Mutating an antibody Fv against a lipoprotein

The starting design was an antibody Fv that sat against the strands of a lipoprotein target, making most of its contacts through heavy-chain loops. Every structure and outcome here was computed, and none reflects a measurement of binding.

Target sequence, possibly a single domain: MLLAAGCNRTQTVDASSGAPQMVEPMAELIAQPRPPIPDMPVPIGFDLDEGKSRSFAAAGARYIDHLYKGRSDRFAVARFYKRQMPVNRWTLVTDMFVQGDIMLDFEKETERCRVIVTSGSLFHSTYVKVQLWTSGRIESPQPAK

Starting design: VH: QVQLVQSGAEVKKPGSSVKVSCKASGGSVNNLALSWVRQAPGQGLEWMGWIIPSFGLTNYAQKFQGRVIITADESSNTAYMELNSLKSEDTAVYYCAKSPETKVGGVLIEQFPILDIWGQGTMVTVSS VL: DIVLTQTPLSLPVSLGDQASISCRSSQSLLDSNGNNYLHWYLQKPGQSPKLLIYKASNRYSGVPDRFSGSGSGTDFTLKISRVEAEDLGVYFCSQSIEFPRVTFGAGTKLELK

Here is the predicted structure of the unmutated complex.
Amino acid sequence: MLLAAGCNRTQTVDASSGAPQMVEPMAELIAQPRPPIPDMPVPIGFDLDEGKSRSFAAAGARYIDHLYKGRSDRFAVARFYKRQMPVNRWTLVTDMFVQGDIMLDFEKETERCRVIVTSGSLFHSTYVKVQLWTSGRIESPQPAK
Amino acid sequence: QVQLVQSGAEVKKPGSSVKVSCKASGGSVNNLALSWVRQAPGQGLEWMGWIIPSFGLTNYAQKFQGRVIITADESSNTAYMELNSLKSEDTAVYYCAKSPETKVGGVLIEQFPILDIWGQGTMVTVSS
Amino acid sequence: DIVLTQTPLSLPVSLGDQASISCRSSQSLLDSNGNNYLHWYLQKPGQSPKLLIYKASNRYSGVPDRFSGSGSGTDFTLKISRVEAEDLGVYFCSQSIEFPRVTFGAGTKLELK
Repeated sequence: MLLAAGCNRTQTVDASSGAPQMVEPMAELIAQPRPPIPDMPVPIGFDLDEGKSRSFAAAGARYIDHLYKGRSDRFAVARFYKRQMPVNRWTLVTDMFVQGDIMLDFEKETERCRVIVTSGSLFHSTYVKVQLWTSGRIESPQPAK
Repeated sequence: QVQLVQSGAEVKKPGSSVKVSCKASGGSVNNLALSWVRQAPGQGLEWMGWIIPSFGLTNYAQKFQGRVIITADESSNTAYMELNSLKSEDTAVYYCAKSPETKVGGVLIEQFPILDIWGQGTMVTVSS
Repeated sequence: DIVLTQTPLSLPVSLGDQASISCRSSQSLLDSNGNNYLHWYLQKPGQSPKLLIYKASNRYSGVPDRFSGSGSGTDFTLKISRVEAEDLGVYFCSQSIEFPRVTFGAGTKLELK
């Protein structure tokens, strides 16, 4: 149930797989209105696994390792992140497909974010691992060297 | 609930290396943010570096860069600090300590690298 | 680097006294969000340090309310309203505004007269 309430399970056909022009299906994922991390979008239908998620915050630095679980097509999840991350000023820098996993790397200022989309062991389950960290950043001003 | 238990005292010669262990219980070492802090006899506290194992991230104080290696091993639930090229001024008690976790979701509390749980300390003596 | 200067270095007291320990920073520890990244630890004789106060004024879990922290920017104070025998030891202030760097003051020894 990927569209607003009441959507039926009609699956989309991806045009990039050689399918003809889409006539009908458009099950694009929708962002949660209040994600756990305000500038990190999460699709509706995906739940945070608190037992497998951790975060640490310091002066001007954050380290977030979240696991979300849901039921969706991995490529729909990847399209969601490519569309929604720029809304929060993240820039896509790497897009890879390795052994069935989709790996997306983003940058925003001194922060880096890696999104890994994986099929779960149950049919139709999908995991989204979000790793966000502050890279090479000094919070306080330092005197000139 | 996390507890940190360190390896026993060591006596080392100058020029050698020491590897101090810090075993976690009540939680996985991979879920921690750990620092190493030392205290020379009669002296204050000196921060050496930290590790966040789940990210594979380490950071070392400039004074120790090139001589210290901080690691963690999930299978043994143990963190390690290795200090190389030992000198007599490296004689100290070495502590591991953890920072509290920011809550997952909800309010983000900036507590890293505040050190809330400490190991018991490991005396390392460097003498010829 | 940020230097933390603690005064006094030694503070003799009688049980029941109020004690006050100062920590002064060479640079402001206040960030743009109003947080002061100054923390207090107690090291009792023969023990590892224990966290008392974080971010200038927040008491860590299990710390008695006779301990209070105050101050902002460069000047910070730890107060103990009525000193008990278990409060004796060395008090360290620490800063974390230059994350990932952490520095400590030299310590203040609270001891019986």

Binder residues carry H: or L: for the heavy or light chain, and target residues have no prefix. Numbering runs sequentially along each chain.

At the center, H:Phe112 lay against Phe56, Ala58 and Tyr63 and shared a backbone hydrogen bond with Ala57. H:Phe55 covered Tyr63, Ile64, Asp65, Gln131 and Trp133, while H:Asn31 hydrogen-bonded to Arg54. From the light chain, L:Tyr37 rested on Ala59, and L:Phe99 met Ala58, Ala61 and Tyr63. Each candidate was made from, and compared with, the incumbent, meaning the best design so far.

The model estimated that H:F55V + H:F112V diminished binding. H:Val55 kept only Tyr63, H:Val112 had no lasting contact, and the pose shifted. Valine is hydrophobic but probably too short to replace these rings, although the pairing hid each mutation's share of the loss.

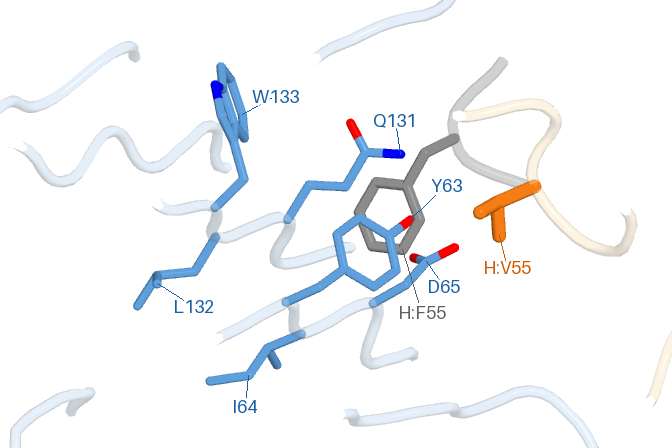
H:F55V is shown near Tyr63, Ile64, Asp65 and Trp133, with the old side chain gray, the new one orange and target residues blue. In every panel, a dashed line is a polar contact in that particular model; the text counts only contacts that most of the models share.

The predicted effect of H:G105V + H:I109L on binding was a large reduction. H:Val105 reached Leu48 and Glu50, where glycine had only grazed Pro36, and H:Leu109 stayed peripheral. However, the pose moved, and H:Phe112 lost Phe56 and its bond to Ala57. Glycine permits backbone shapes that valine resists, so the loop may have been distorted.

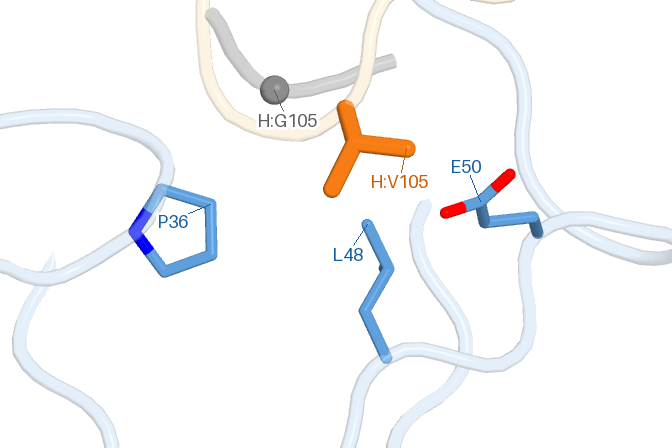
H:G105V is shown with Pro36, Leu48 and Glu50.

Against the incumbent, H:K103I + L:D31Y was predicted to bind more weakly. Both previously idle positions gained hydrogen bonds, H:Ile103 to the backbone of Ser55 and L:Tyr31 to that of Ala59. Yet the pose shifted, again costing H:Phe112 its Phe56 contact and Ala57 bond. The new contacts apparently could not repay a disturbed center.

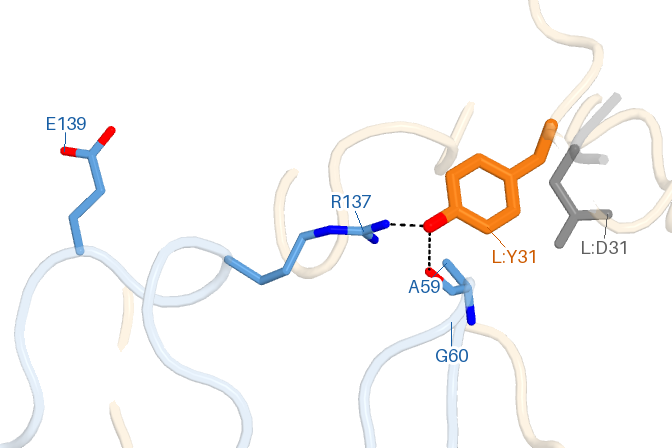
L:D31Y is shown with Ala59, Gly60, Arg137 and Glu139.

With H:N31D + H:E110T present, the binder's hold was predicted to tighten, and this candidate became the incumbent. H:Asp31 turned the hydrogen bond with Arg54 into a salt bridge. Where glutamate had leaned on Ala57 and Ala58, H:Thr110 touched Phe56 and paired its backbone with Ser55 and Ala57. Threonine favors extended backbones, so either strand pairing or charge matching could explain the gain.

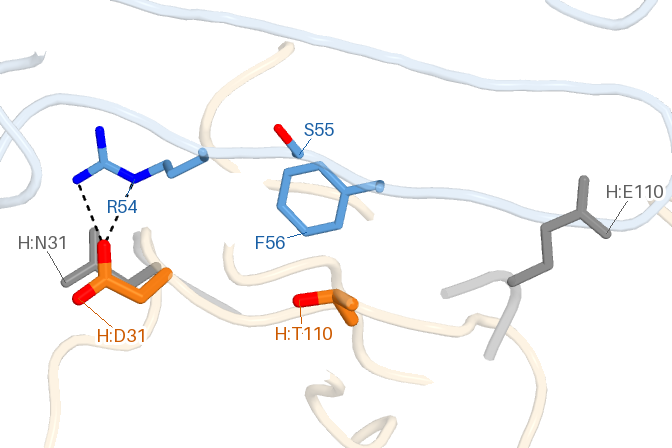
H:E110T and H:N31D are shown with Arg54, Ser55 and Phe56, the old binder laid onto the new pose.

By the model's estimate, H:V107T + H:Q111E boosted binding, and both mutations were carried forward. Valine had simply rested against Pro36, whereas H:Thr107, similar in shape but bearing a hydroxyl, hydrogen-bonded to its backbone. H:Glu111 only brushed Ala57, as glutamine had. The new bond was a plausible cause, though it was not isolated.

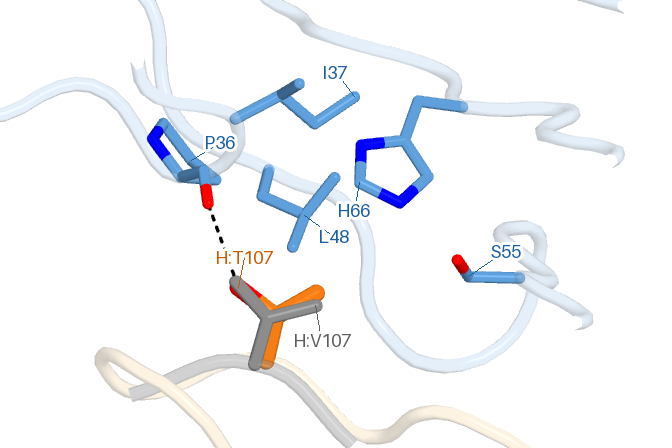
H:V107T is shown with Pro36, Ile37, Leu48, Ser55 and His66.

The computed effect of L:Y37P + L:F99L was a reduction in binding. L:Pro37 let go of Ala59. L:Phe99 had by now spanned Ala58, Ala59, Ala61, Tyr63, Arg137 and Ile138, but leucine retained only Ala58. A broad ring seemed better suited to bridging these separate stretches of the target.

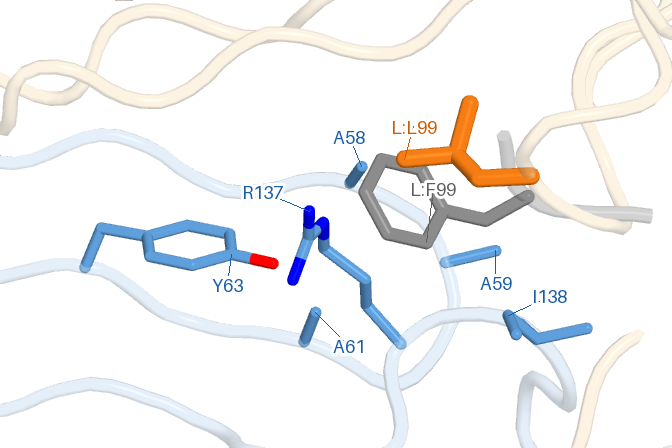
L:F99L is shown with Ala58, Ala61, Tyr63, Arg137 and Ile138.

Compared with the incumbent, H:T110F + H:P113T came out far weaker in the prediction. H:Thr110 had paired with the target strand, while H:Pro113 had made no stable contact. The candidate could not be placed reliably, so no new contacts explained the result. Crowding by phenylalanine and loss of proline's rigidity were both possibilities.

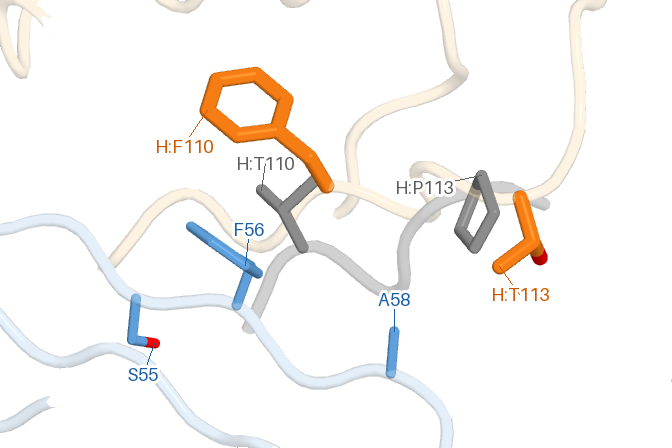
H:T110F and H:P113T are shown with Ser55, Phe56 and Ala58.

Given L:Y37L + L:I97V, the hold was expected to loosen greatly. L:Leu37 still met Ala59, and L:Val97 skimmed it as isoleucine had, but L:Phe99 lost Ala61 and Ile138. The mutated residues may have helped position that ring, though such modest changes did not fully explain the drop.

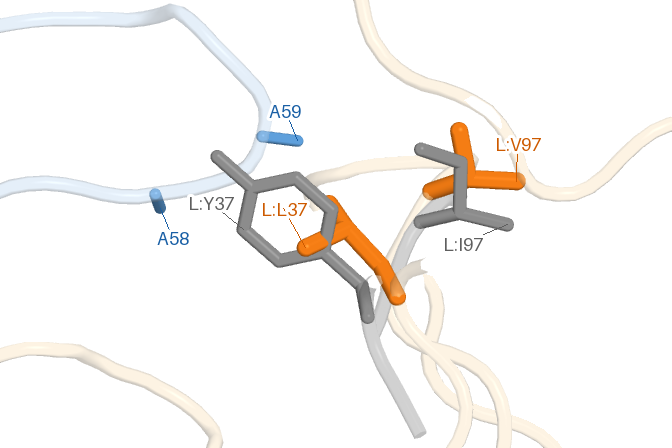
L:Y37L and L:I97V are shown with Ala58 and Ala59.

The model estimated that H:S54K + H:L108I boosted binding, making this candidate the incumbent. Serine had touched only Arg54, while the longer H:Lys54 also reached Phe56 and Asp65, whose negative charge may have suited it. H:Ile108 replaced a glancing contact with Ser55 by a backbone hydrogen bond and lay against Arg54. Elsewhere, H:Lys103 gained a salt bridge with Glu50. Either mutation could have contributed.

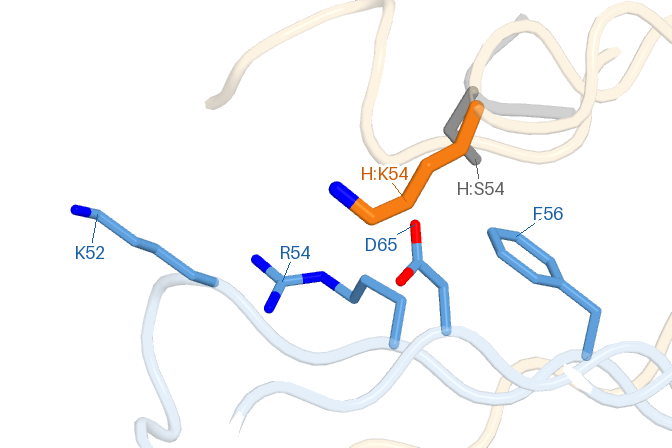
H:S54K is shown with Lys52, Arg54, Phe56 and Asp65.

The modelled effect of H:T107I + H:F112I on binding was a large reduction. H:Ile107 settled against Pro36, Leu48 and His66, which threonine only grazed in this incumbent. H:Ile112 kept the Ala57 backbone bond but lost the packing against Phe56 and Ala57, and H:Lys54 also lost Phe56. This suggested that the ring supplied something backbone pairing could not.

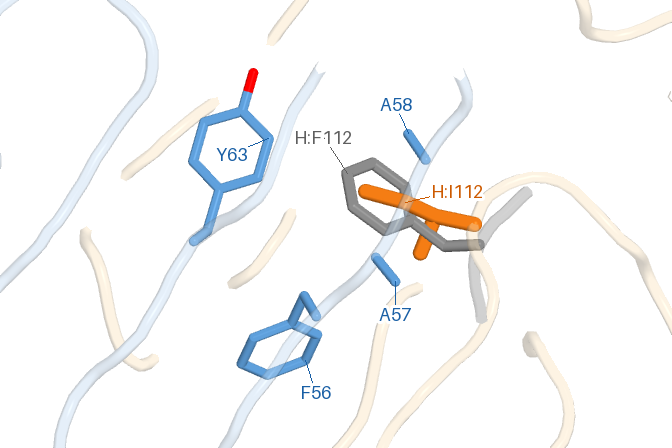
H:F112I is shown with Phe56, Ala57, Ala58 and Tyr63.

Set against the incumbent, H:K54S + H:T110H was computed to bind more weakly. H:His110 preserved threonine's backbone bonds and Phe56 contact. The restored H:Ser54, however, gave up Phe56 and Asp65, and the salt bridge from H:Lys103 to Glu50 disappeared. The contacts pointed toward the missing lysine without clearing histidine.

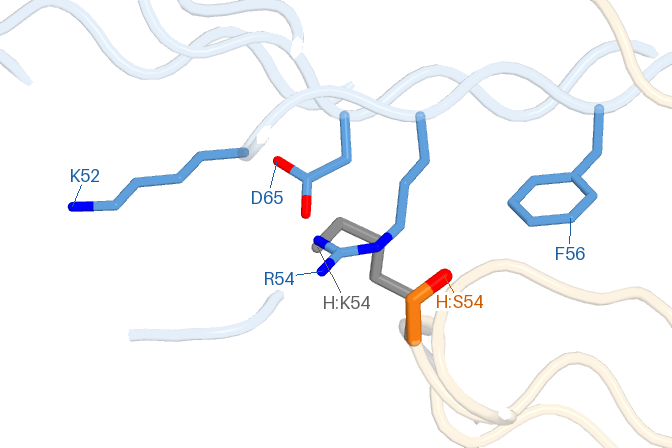
H:K54S is shown with Lys52, Arg54, Phe56 and Asp65.

With H:I109Y + L:Y37N in place, the predicted hold loosened. H:Tyr109 made fuller contact with Ser55 than isoleucine had, but L:Asn37 scarcely reached Ala59, and L:Phe99 lost that residue too. A small polar side chain probably covered the alanine less well than tyrosine.

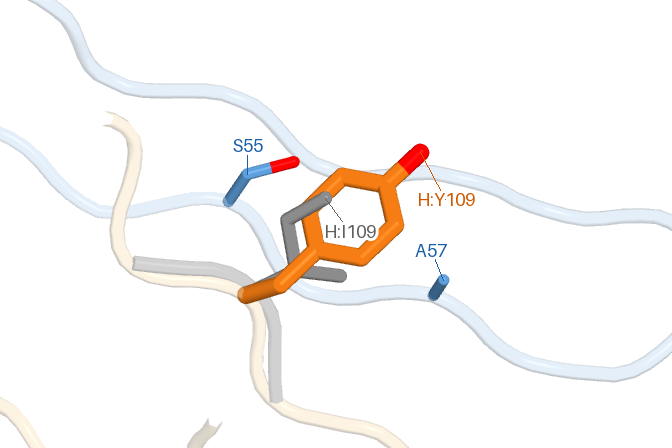
H:I109Y is shown with Ser55 and Ala57.

In the model's estimate, H:L32I + H:W50F left binding about the same, so the incumbent stayed. H:Ile32 remained at the fringe of Phe56, and H:Phe50 met Ile138 as tryptophan had. These conservative swaps seemed tolerated, even though H:Lys54 lost Phe56, suggesting that this particular contact was dispensable.

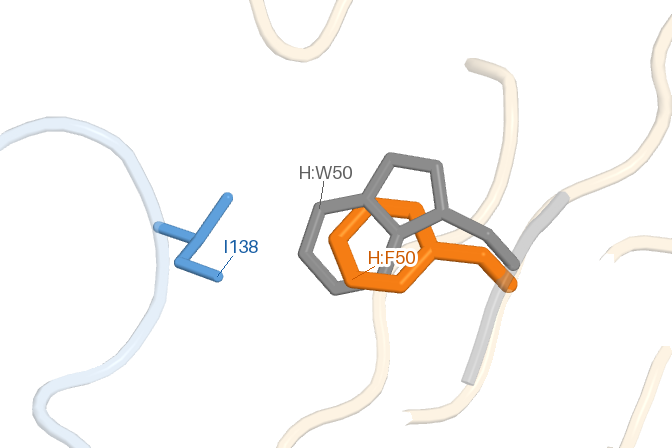
H:W50F is shown with Ile138.

The predicted effect of L:Y37W + L:S96T on binding was roughly neutral, and neither mutation was kept. L:Trp37 retained Ala59 and added Ala58, while L:Thr96, like serine, hardly touched Ala59. Candidates with proline, leucine or asparagine replacing L:Tyr37 had all fared worse, which fitted a preference for an aromatic ring, although each carried another mutation.

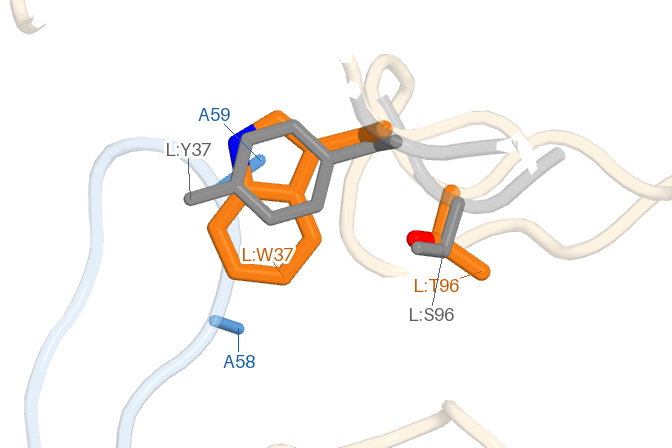
L:Y37W and L:S96T are shown with Ala58 and Ala59.

Relative to the incumbent, H:E111I + L:N35V was predicted to be far weaker. No trustworthy pose emerged. H:Glu111 had only brushed Ala57 and L:Asn35 had no persistent contact, so the interface offered no explanation. These polar residues may instead have supported the binder's own loop shapes.

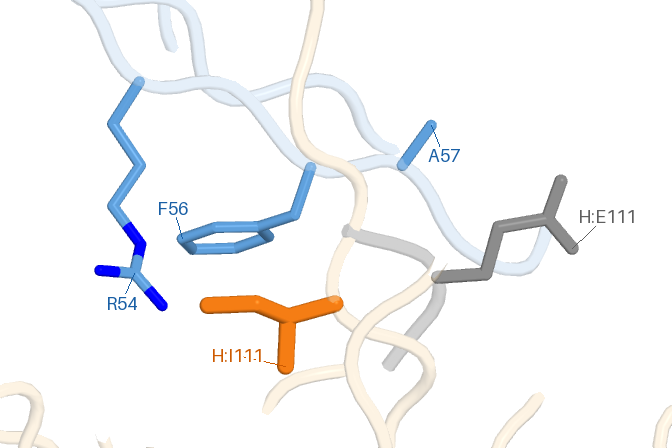
H:E111I is shown with Arg54, Phe56 and Ala57.

Once H:L57E + H:I108D was introduced, the hold was expected to loosen. H:Asp108 kept the Ser55 backbone bond and traded packing against Arg54 for a salt bridge. H:Glu57 retained Tyr63 but lost Ile138, as did H:Trp50. Placing a charge beside that hydrophobic patch may have cost more than the salt bridge returned.

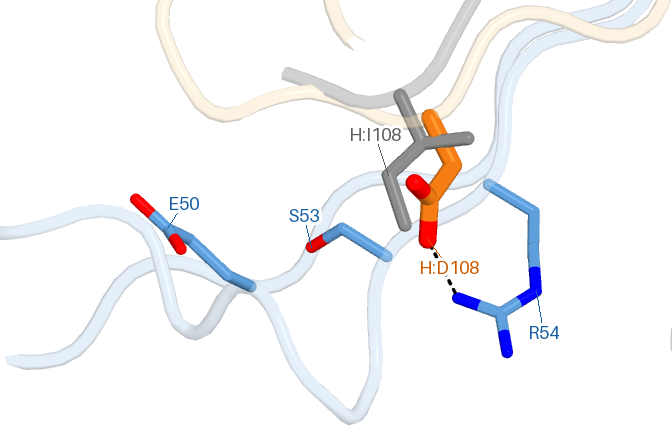
H:I108D is shown with Glu50, Ser53 and Arg54.

The model estimated that H:F112N + L:I97V greatly diminished binding, and it found no dependable placement for the candidate. Asparagine removed the ring that had covered Phe56, Ala57, Ala58 and Tyr63, a likely cause. Still, L:I97V had appeared in another large loss, so it could not be assumed harmless despite lying at the interface's edge.

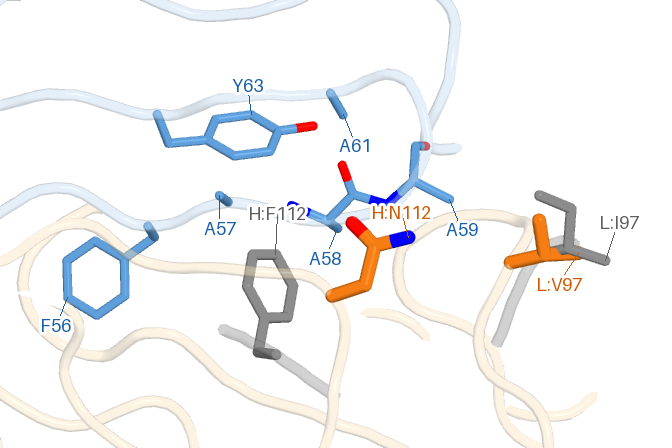
H:F112N and L:I97V are shown with Phe56, Ala57, Ala58, Ala59 and Tyr63, the candidate laid onto the earlier design's pose.

The best design overall carried H:N31D + H:S54K + H:V107T + H:L108I + H:E110T + H:Q111E. It was predicted to bind far better than the start, with a confidently modelled interface.

Final design: VH: QVQLVQSGAEVKKPGSSVKVSCKASGGSVNDLALSWVRQAPGQGLEWMGWIIPKFGLTNYAQKFQGRVIITADESSNTAYMELNSLKSEDTAVYYCAKSPETKVGGTIITEFPILDIWGQGTMVTVSS VL: DIVLTQTPLSLPVSLGDQASISCRSSQSLLDSNGNNYLHWYLQKPGQSPKLLIYKASNRYSGVPDRFSGSGSGTDFTLKISRVEAEDLGVYFCSQSIEFPRVTFGAGTKLELK

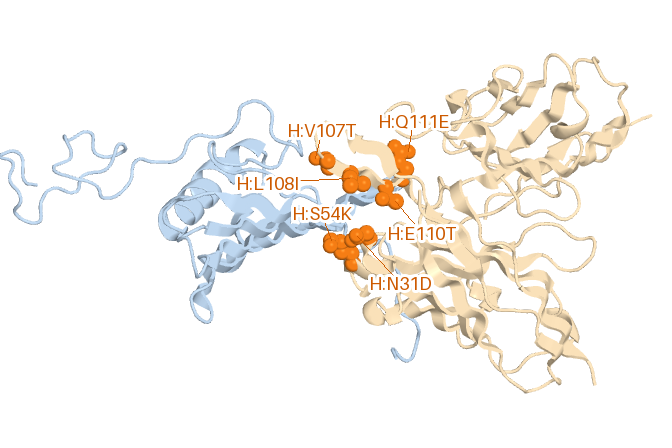
The whole final complex is shown with the target pale blue, the binder pale orange and side chains that differ from the start as orange spheres.

For this target, the predictions favored a binder that paired its backbone with Ser55 and Ala57, through the strand-friendly H:Ile108 and H:Thr110 together with H:Phe112. Around that pairing they favored aromatic cover: H:Phe112 and H:Phe55 over Phe56 and Tyr63, L:Phe99 between Ala58 and Ile138, and L:Tyr37 or a tryptophan over Ala59. Ile138 suited hydrophobic neighbors such as H:Leu57 and H:Trp50. Complementary charges belonged along the polar flank, with H:Asp31 at Arg54, H:Lys54 near Asp65 and H:Lys103 at Glu50.

Because mutations came in pairs, these individual preferences remained inferences. Taken together, the predictions argued against replacing the central rings with smaller nonaromatic side chains, putting charge beside Ile138, or gaining peripheral contacts at the expense of H:Phe112. They also favored leaving H:Gly105, H:Glu111, H:Pro113, L:Asn35 and L:Ile97 alone, since candidates that changed them fared far worse despite how little those residues touched the target.